# Mutants of a minibinder against lipoprotein signal peptidase

The target is bacterial lipoprotein signal peptidase.

Target sequence: MPQPSNTTVIKATRYWLEHAVIGFNFCPFAKREFVRQSIRYWVSEADKIETALEDLMAAVTELEKDSSIETTLLILPQGFADFDDYLDLLDMANQLMAMQELEGIFQLASFHPDYCFDGQLKNDPANYTNRSPYPMLHLLREASIEKALEFVDDPDAIPERNVEFAREKGADVFKAILSDSLLNKEAD

Starting binder sequence: MWFTRERDRDRDGFLRPDDEQAEEDARRQRAAWRRVGRRFGLTDEQVAEMIAAVNERLRRALQ

Predicted complex (target, then binder):
């Protein structure tokens, strides 16, 4: 398959956000930023760790300079299809951010087509809470997270609920949403 | 998911790379750290610490 266009990648990502993340309430605060269009979809051409890290640091600079962007999804359609390669990138990205004194200001969340939580089998439906159409690094402002959690009594209940919900729902519905996203069905 | 990045992936659920692949991955990561260090002003000590971490991961993968 030739390299997907940026438009194709963004449409797939938006479909997944609408129908899985928002639709099943995996992130209760995502709908606001989706509707406000304050999510930056950065489609990277990187297929190697060093160029992905360069794009990540450029995305940090963009967030520092542009407060209208609440959060960035750095999407990596050209590489990191192997989940272990993706985890190597994630580990290096977190270490780089720490060494640049960005901990406490930004953090990364992980999404990947083959995402697997520690200690879970690959076929566990709970893995679908973090399975995305493409590998991506989600760059978040700590200030945005603090604001979103201001009135939440138990933040750990959110991922716990998500695991329980996904297991009760079963994998087939999530597989269908991901498949539909890659066929470029329209997000509303 | 939006506000958390708390789940690190345990590698137990996938096939282990062969030794040749593990060595090649380590070479790419060390080169990446040297380039990133120059680009973003990391000290020689910081880069050496990251390279040491790459080498330790390689040692574990070759066991």
């Amino acid at each position: 398959m030739p390299q997907p266009s940026n438009t194709t990648v963004i449409k797939a990502t938006r479909y997944w956000l609408e129908h899985a993340v928002i639709g099943f309430n995996f992130c209760p605060f995502a709908k606001r930023e989706f509707v406000r269009q304050s999510i930056r979809y950065w489609v990277s051409e990187a297929d190697k760790i060093e160029t992905a890290l360069e794009d990540l640091m450029a995305a940090v600079t963009e967030l520092e300079k542009d407060s209208s962007i609440e959060t960035t999804l750095l999407i990596l359609p050209q590489g990191f299809a192997d989940f272990d390669d993706y985890l190597d990138l994630l580990d290096m990205a977190n270490q780089l951010m720490a060494m640049q004194e960005l901990e406490g200001i930004f953090q990364l969340a992980s999404f990947h087509p083959d995402y697997c939580f520690d200690g879970q089998l690959k076929n566990d439906p709970a893995n679908y809470t973090n399975r995305s159409p493409y590998p991506m690094l989600h760059l978040l402002r700590e200030a945005s997270i603090e604001k979103a959690l201001e009135f939440v009594d138990d933040p750990d209940a959110i991922p716990e609920r998500n695991v329980e919900f996904a297991r009760e729902k079963g994998a087939d519905v999530f597989k269908a949403i991901l498949s539909d996203s890659l066929l470029n069905k329209e997000a509303d | 998911m939006w506000f958390t990045r708390e789940r690190d992936r345990d590698r137990d659920g996938f096939l282990r790379p062969d030794d040749e692949q593990a060595e090649e991955d380590a070479r790419r990561q060390r080169a990446a750290w040297r380039r990133v260090g120059r680009r973003f002003g990391l000290t020689d000590e910081q880069v050496a610490e990251m390279i040491a971490a790459v080498n330790e991961r390689l040692r574990r993968a070759l066991q």

All structures and binding outcomes described here are computed predictions, not measurements.

## Thr4Arg

In the starting binder, our first baseline, Thr4 lies in the N-terminal loop and only grazes target Gln107 and Ala109. Thr4Arg leaves predicted binding essentially unchanged. The arginine finds no stable partner and the pose shifts: binder Arg39 gains a salt bridge to target Glu54, while binder Phe3 leaves target Phe29 and Ile145. Gains and losses may cancel, and Thr4 stays.

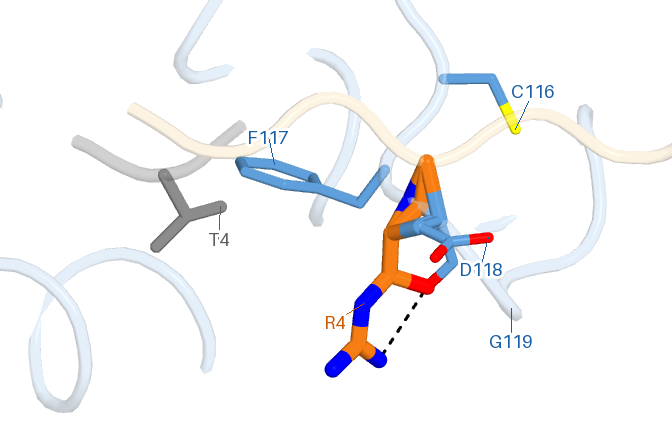
Thr4Arg overlaid in the new pose, with the old side chain gray, the new one orange and target Cys116, Phe117, Asp118 and Gly119 blue. Here and below, any dashes link polar atoms that lie close in one sampled model; the text counts only contacts that most of the models share.

## Met50Gly

Met50, in the binder's second helix, rests against target Gln95 and Met99. With Met50Gly in place, predicted binding rises sharply. Glycine hardly reaches either residue, but binder Gln46 now hydrogen-bonds to the backbone of target Met99, and binder Glu49 packs against that residue. Removing a bulky side chain probably lets its neighbours settle onto the target. This mutant becomes the baseline.

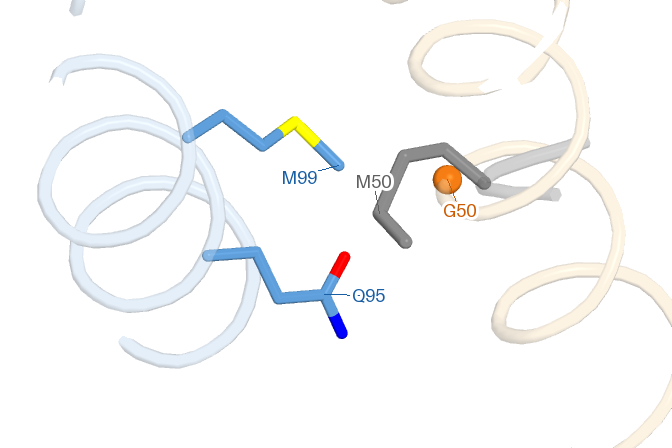
Met50Gly beside target Gln95 and Met99.

## Leu42Phe

Leu42, in the loop between the binder's helices, contacts target Leu96 and Met99. Predicted binding after Leu42Phe is far worse than that of the baseline. The mutant cannot be placed reliably, so its contacts are unknown. A rigid aromatic ring may be too large for the hydrophobic space that leucine occupies. Leu42 is kept.

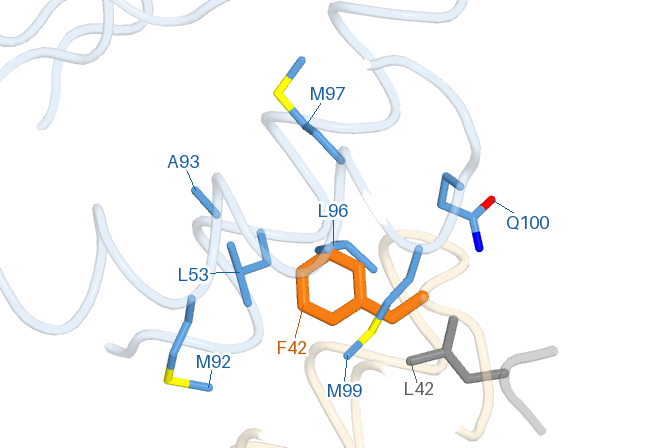
Leu42Phe laid onto the earlier pose, near target Leu53, Leu96, Met99 and Gln100.

## Gln29Leu, Ala32Tyr and Arg39His

All three positions lie in the binder's first helix. Gln29 hydrogen-bonds to target Asp88 and touches Met92, Ala32 meets target Glu50, and Arg39 forms a salt bridge with target Glu54. If we introduce Gln29Leu, Ala32Tyr and Arg39His, we see much looser predicted binding.

Leu29 still touches target Asp88, Tyr32 lies against target Ile49, Asp88 and Met92, and His39 offers Glu54 a hydrogen bond in place of the salt bridge. Binder Val36 moves from target Glu50 and Leu96 to Met92. The tyrosine's bulk and the lost charge are both plausible causes, but this mutant cannot separate them. The baseline stands.

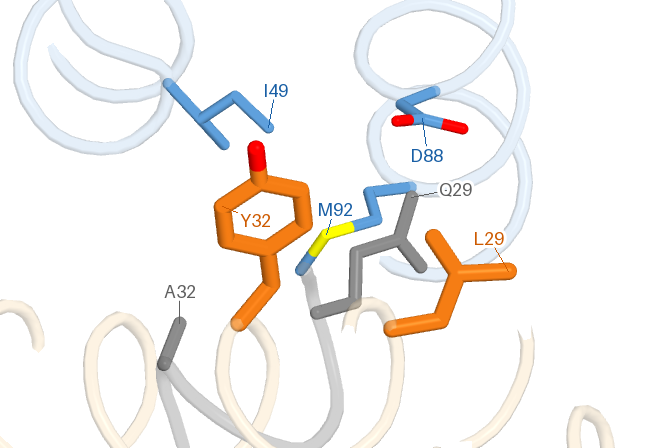
Ala32Tyr and Gln29Leu overlaid in the new pose, with target Ile49, Asp88 and Met92.

## Phe40His, Glu49Asp and Arg57Met

Binder Phe40 sits against target Glu54, Met57 and Leu96, and its backbone hydrogen-bonds to Gln100. On the binder's second helix, Glu49 touches target Met99 and Arg57 pairs with target Asp88 and Asp91. Together, Phe40His, Glu49Asp and Arg57Met greatly weaken predicted binding. No dependable pose emerges. A more polar ring, a shorter acid or the loss of a positive charge could each contribute, and none of the edits is kept.

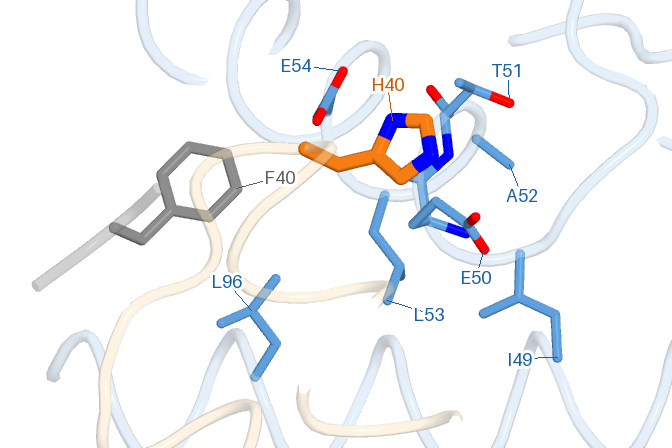
Phe40His laid onto the earlier pose, near target Leu53, Glu54 and Leu96.

## Gln29His

Binder Gln29 contacts target Asp88 and Met92, with a hydrogen bond to the aspartate. With Gln29His in place, predicted binding stays about level. Histidine lacks that bond but touches both residues and target Ile49, while binder Arg11 gains a salt bridge to target Asp84. The hydrogen bond appears replaceable by other contacts. The baseline is unchanged.

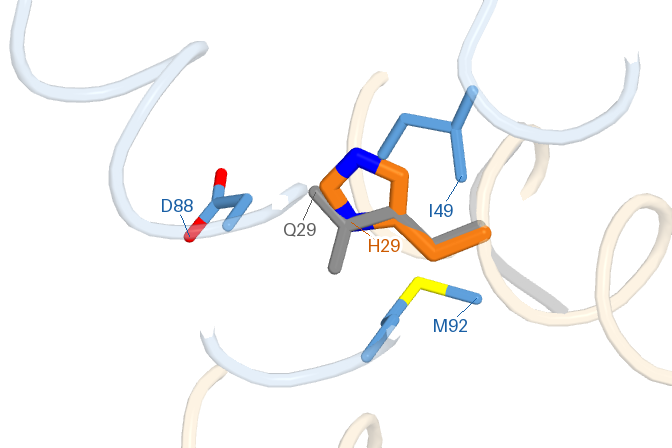
Gln29His with target Ile49, Asp88 and Met92.

## Gln29Leu, Arg35Leu and Phe40Leu

Along the binder's first helix, Gln29 hydrogen-bonds to target Asp88, Arg35 forms a salt bridge with target Glu50, and Phe40 covers target Glu54, Met57 and Leu96. Predicted binding after Gln29Leu, Arg35Leu and Phe40Leu is better than that of the baseline.

Each leucine packs against those same partners, although the hydrogen bond, the salt bridge and the backbone bond from position 40 to target Gln100 all disappear. Binder Ala32 shifts from target Glu50 to Met92. A better fit of the helix may outweigh the lost polar contacts, but no single edit can be credited. All three enter the baseline.

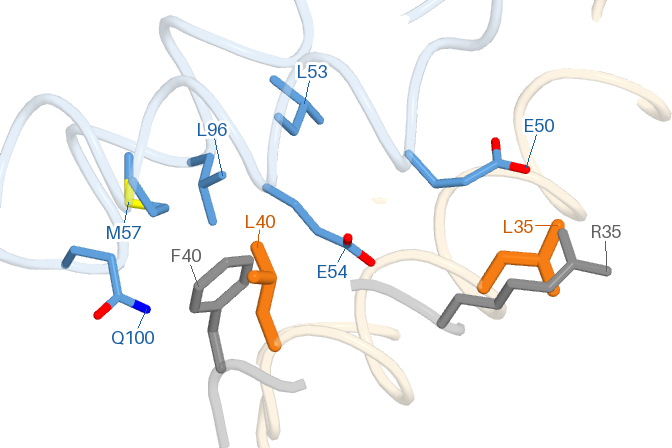
Phe40Leu and Arg35Leu with target Glu50, Leu53, Glu54, Met57, Leu96 and Gln100.

## Glu6Ile

Glu6, in the binder's N-terminal loop, brushes target Tyr115 and Phe117. Introducing Glu6Ile gives roughly steady predicted binding. Isoleucine makes no lasting contact, which suggests that neither side chain contributes much here. Glu6 stays.

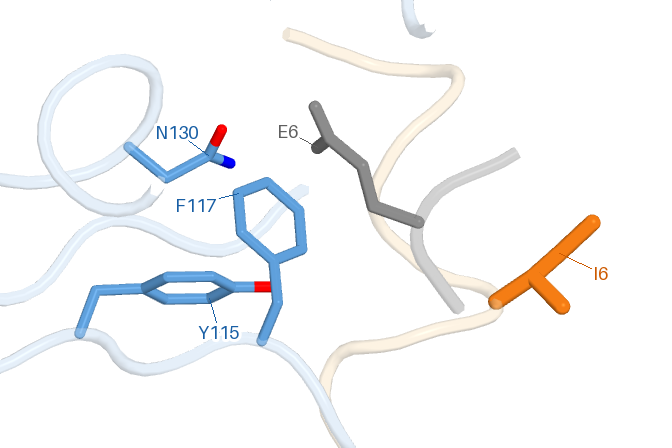
Glu6Ile near target Tyr115, Phe117 and Asn130.

## Leu35Arg

Binder Leu35 leans on target Glu50, and Leu35Arg restores the starting residue. The edit strengthens predicted binding. Arginine keeps the packing and adds a salt bridge, so charge pairing is the likely reason. Binder Met1, Arg9 and Arg39 also pick up target Pro159, Leu87 and Thr51 respectively, while binder Leu40 loses target Met57.

This mutant becomes the baseline. It suggests that the gain with three leucines comes from position 29, position 40 or both, in spite of Arg35Leu.

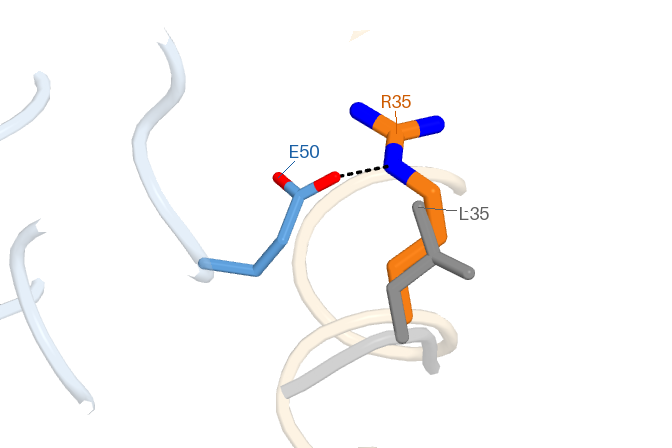
Leu35Arg beside target Glu50.

## Arg7Lys

Binder Arg7 is a loop residue with no stable target partner in the baseline. With Arg7Lys in place, modelled binding stays about level. Lysine is equally unengaged, as might be expected of a swap that keeps the charge. Binder Met1 loses target Ile158 and Pro159 at no evident cost. Arg7 is retained.

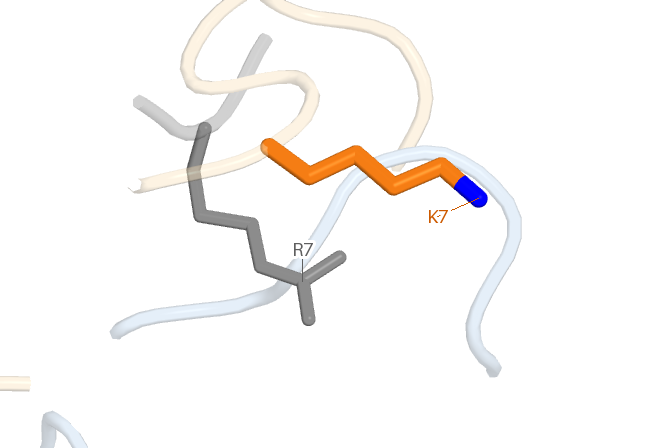
Arg7Lys overlaid in the new pose, with no target residue close enough to draw.

## Glu6Tyr, Arg7Pro and Arg39His

Binder Glu6 and Arg7 have no consistent contacts, whereas Arg39 lies across target Glu50, Thr51 and Glu54 and forms a salt bridge with the last. Predicted binding after Glu6Tyr, Arg7Pro and Arg39His is worse than that of the baseline.

Tyr6 reaches target Asn94, Pro7 skims target Tyr115, and His39 touches both glutamates without a salt bridge. A mostly neutral histidine probably suits this acidic patch less well, though the loop edits may share the blame. None is carried forward.

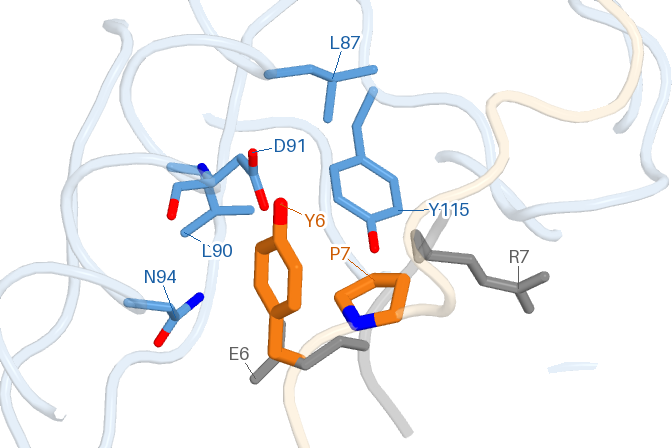
Arg7Pro and Glu6Tyr overlaid in the new pose, near target Leu90, Asn94 and Tyr115.

## Arg39Glu

Arg39Glu reverses the charge of the binder residue that spans target Glu50, Thr51 and Glu54. If we introduce it, we see looser predicted binding. Glu39 still touches Glu54, but now puts like charges together where the salt bridge was. As a lone edit, it supports the inference that this site prefers a positive charge. Arg39 stays.

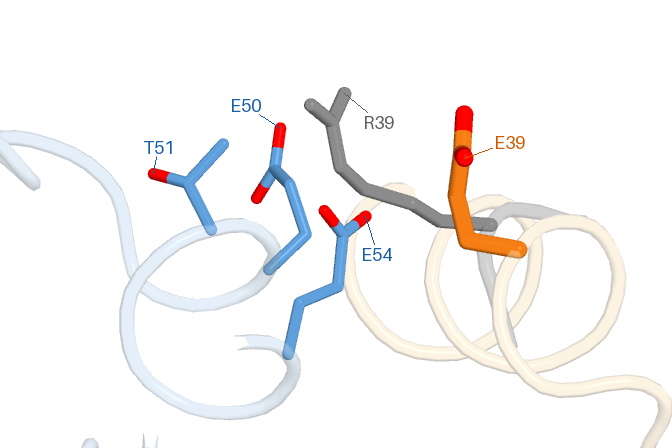
Arg39Glu with target Glu50, Thr51 and Glu54.

## Asp8Leu, Leu29Ile and Arg39Tyr

In the binder, loop residue Asp8 grazes target Cys116 and Asp118, Leu29 rests on target Asp88, and Arg39 pairs with target Glu54. Asp8Leu, Leu29Ile and Arg39Tyr together weaken predicted binding severely.

Leu8 makes only faint contacts, Ile29 adds target Met92, and Tyr39 keeps the arginine's packing partners without its salt bridge. That loss fits the other substitutions at 39, and a β-branched isoleucine may also suit the helix poorly. The contacts alone do not explain so large a drop. The baseline stands.

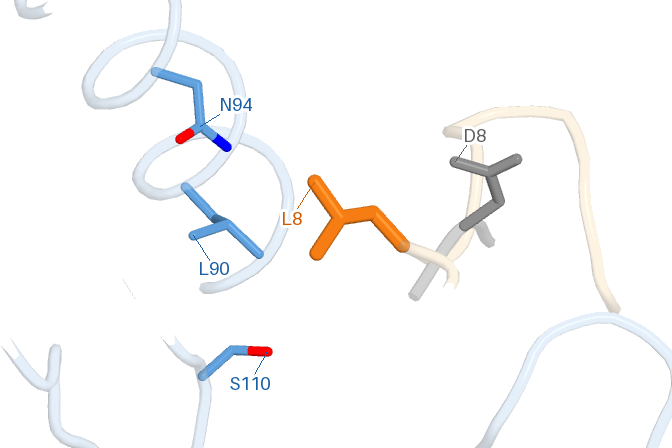
Asp8Leu overlaid in the new pose, with target Leu90, Asn94 and Ser110.

## Val36Tyr

Val36, on the binder's first helix, nestles against target Glu50 and Leu53. With Val36Tyr in place, predicted binding falls steeply. The modelled complex is too uncertain to assign contacts, but tyrosine probably needs more room than this site offers. Val36 is kept.

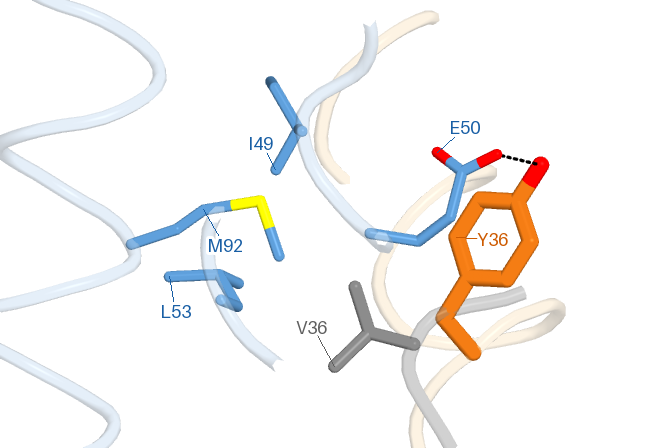
Val36Tyr with target Ile49, Glu50, Leu53 and Met92.

## Arg11Pro, Val36Ile and Leu42Ile

Binder Arg11 lightly touches target Asp118 from the N-terminal loop, Val36 meets target Glu50 and Leu53, and Leu42 sits on target Leu96. Computed binding after Arg11Pro, Val36Ile and Leu42Ile is far worse than that of the baseline.

Pro11 has no stable partner and Ile36 keeps the valine's contacts, but Ile42 scarcely reaches Leu96. Binder Leu40 also trades target Leu53 for Met57. Disturbed hydrophobic packing would fit the sensitivity of positions 36 and 42 to other edits, although proline could also distort its loop. All three edits are dropped.

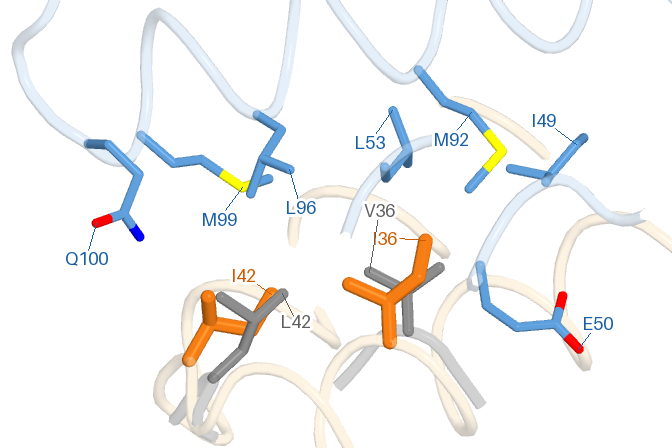
Val36Ile and Leu42Ile near target Glu50, Leu53, Leu96 and Met99.

## Arg5Ile

Arg5, in the binder's N-terminal loop, has no persistent target contact. Introducing Arg5Ile gives about the same predicted binding. Isoleucine only brushes target Asp156 and Pro159, probably too lightly to matter. The edit is not adopted.

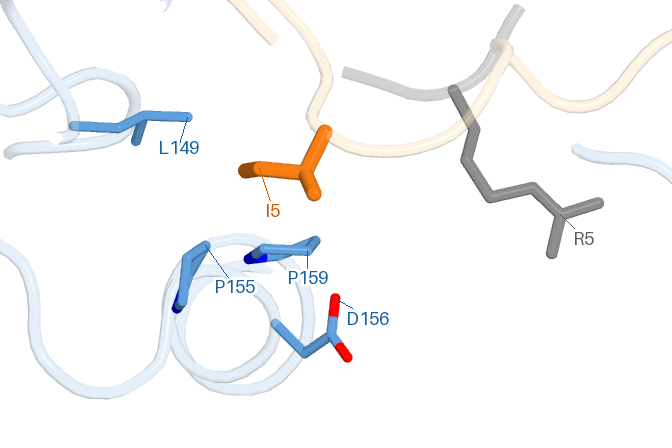
Arg5Ile overlaid in the new pose, with target Leu149, Pro155, Asp156 and Pro159.

## Arg7Glu

Binder Arg7 likewise lacks a regular partner. Arg7Glu leaves predicted binding about where it is. Glutamate just reaches target Asp118, binder Arg11 gains a salt bridge to target Asp91, and binder Met1 lets go of target Ile158 and Pro159. The loop seems able to exchange contacts and to tolerate either charge at position 7. Arg7 remains.

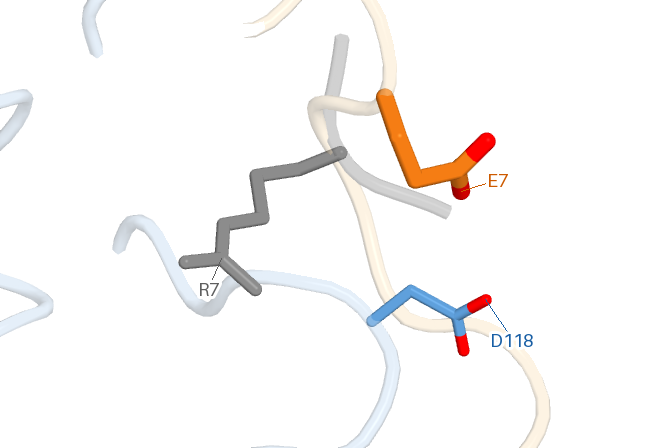
Arg7Glu overlaid in the new pose, beside target Asp118.

## Trp2Tyr, Thr4Gln and Arg9Leu

In the same binder loop, Trp2 contacts target Cys27, Thr4 has no settled partner, and Arg9 pairs with target Asp84 while touching Leu87. With Trp2Tyr, Thr4Gln and Arg9Leu in place, predicted binding stays roughly level. The pose shifts, Tyr2 and Leu9 hold no lasting contacts, and Gln4 only grazes target Asp118. The lost loop contacts apparently contribute little, and the baseline is kept.

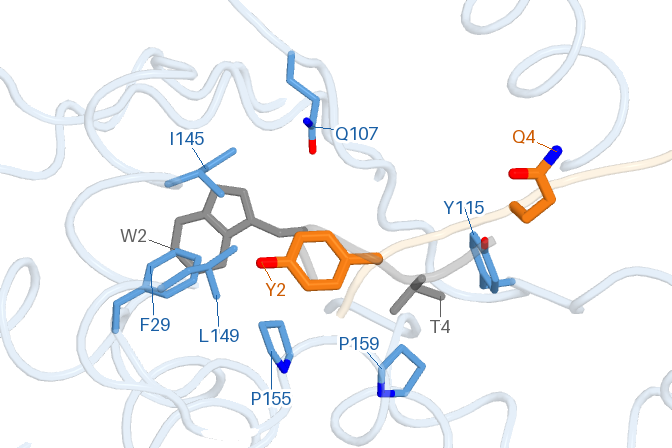
Trp2Tyr and Thr4Gln near target Phe29, Gln107, Tyr115, Ile145 and Leu149.

## The final design and what the predictions favor

The best design is the baseline reached with Leu35Arg. It differs from the start by Gln29Leu, Phe40Leu and Met50Gly, and is predicted to bind far better, with a confidently modelled interface.

Final binder sequence: MWFTRERDRDRDGFLRPDDEQAEEDARRLRAAWRRVGRRLGLTDEQVAEGIAAVNERLRRALQ

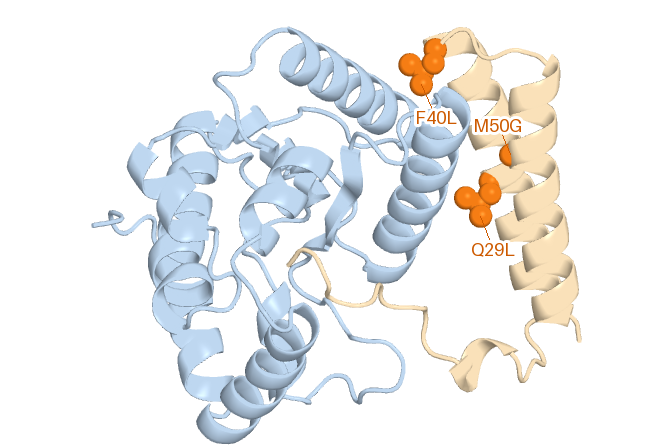
The final complex, with the target pale blue, the binder pale orange and the side chains that differ from the start as orange spheres.

The predictions favor an interface carried by the binder's two helices and the loop joining them. Binder Ala32, Trp33, Val36, Leu40 and Leu42 cover a hydrophobic surface formed by target Leu53, Met92, Leu96 and Met99. Trp33 is untested, but around it compact aliphatic side chains are preferred, notably valine at 36 and leucine at 42. Leucines at 29 and 40 are supported only in combination. At binder position 50, facing target Gln95 and Met99, glycine is strongly favored over methionine.

Along the acidic rim of this surface, the predictions favor arginine: binder Arg35 for target Glu50 and binder Arg39 for target Glu54. Binder Arg57 pairs with target Asp88, though its contribution is not isolated.

They disfavor aromatic rings at binder positions 36 and 42 and loss of the positive charge at 39. Bulk at 32, a polar ring at 40 and prolines in the N-terminal loop are also suspect, but only on the evidence of combined edits. Most other edits to that loop leave predicted binding level, so it appears to offer little to gain.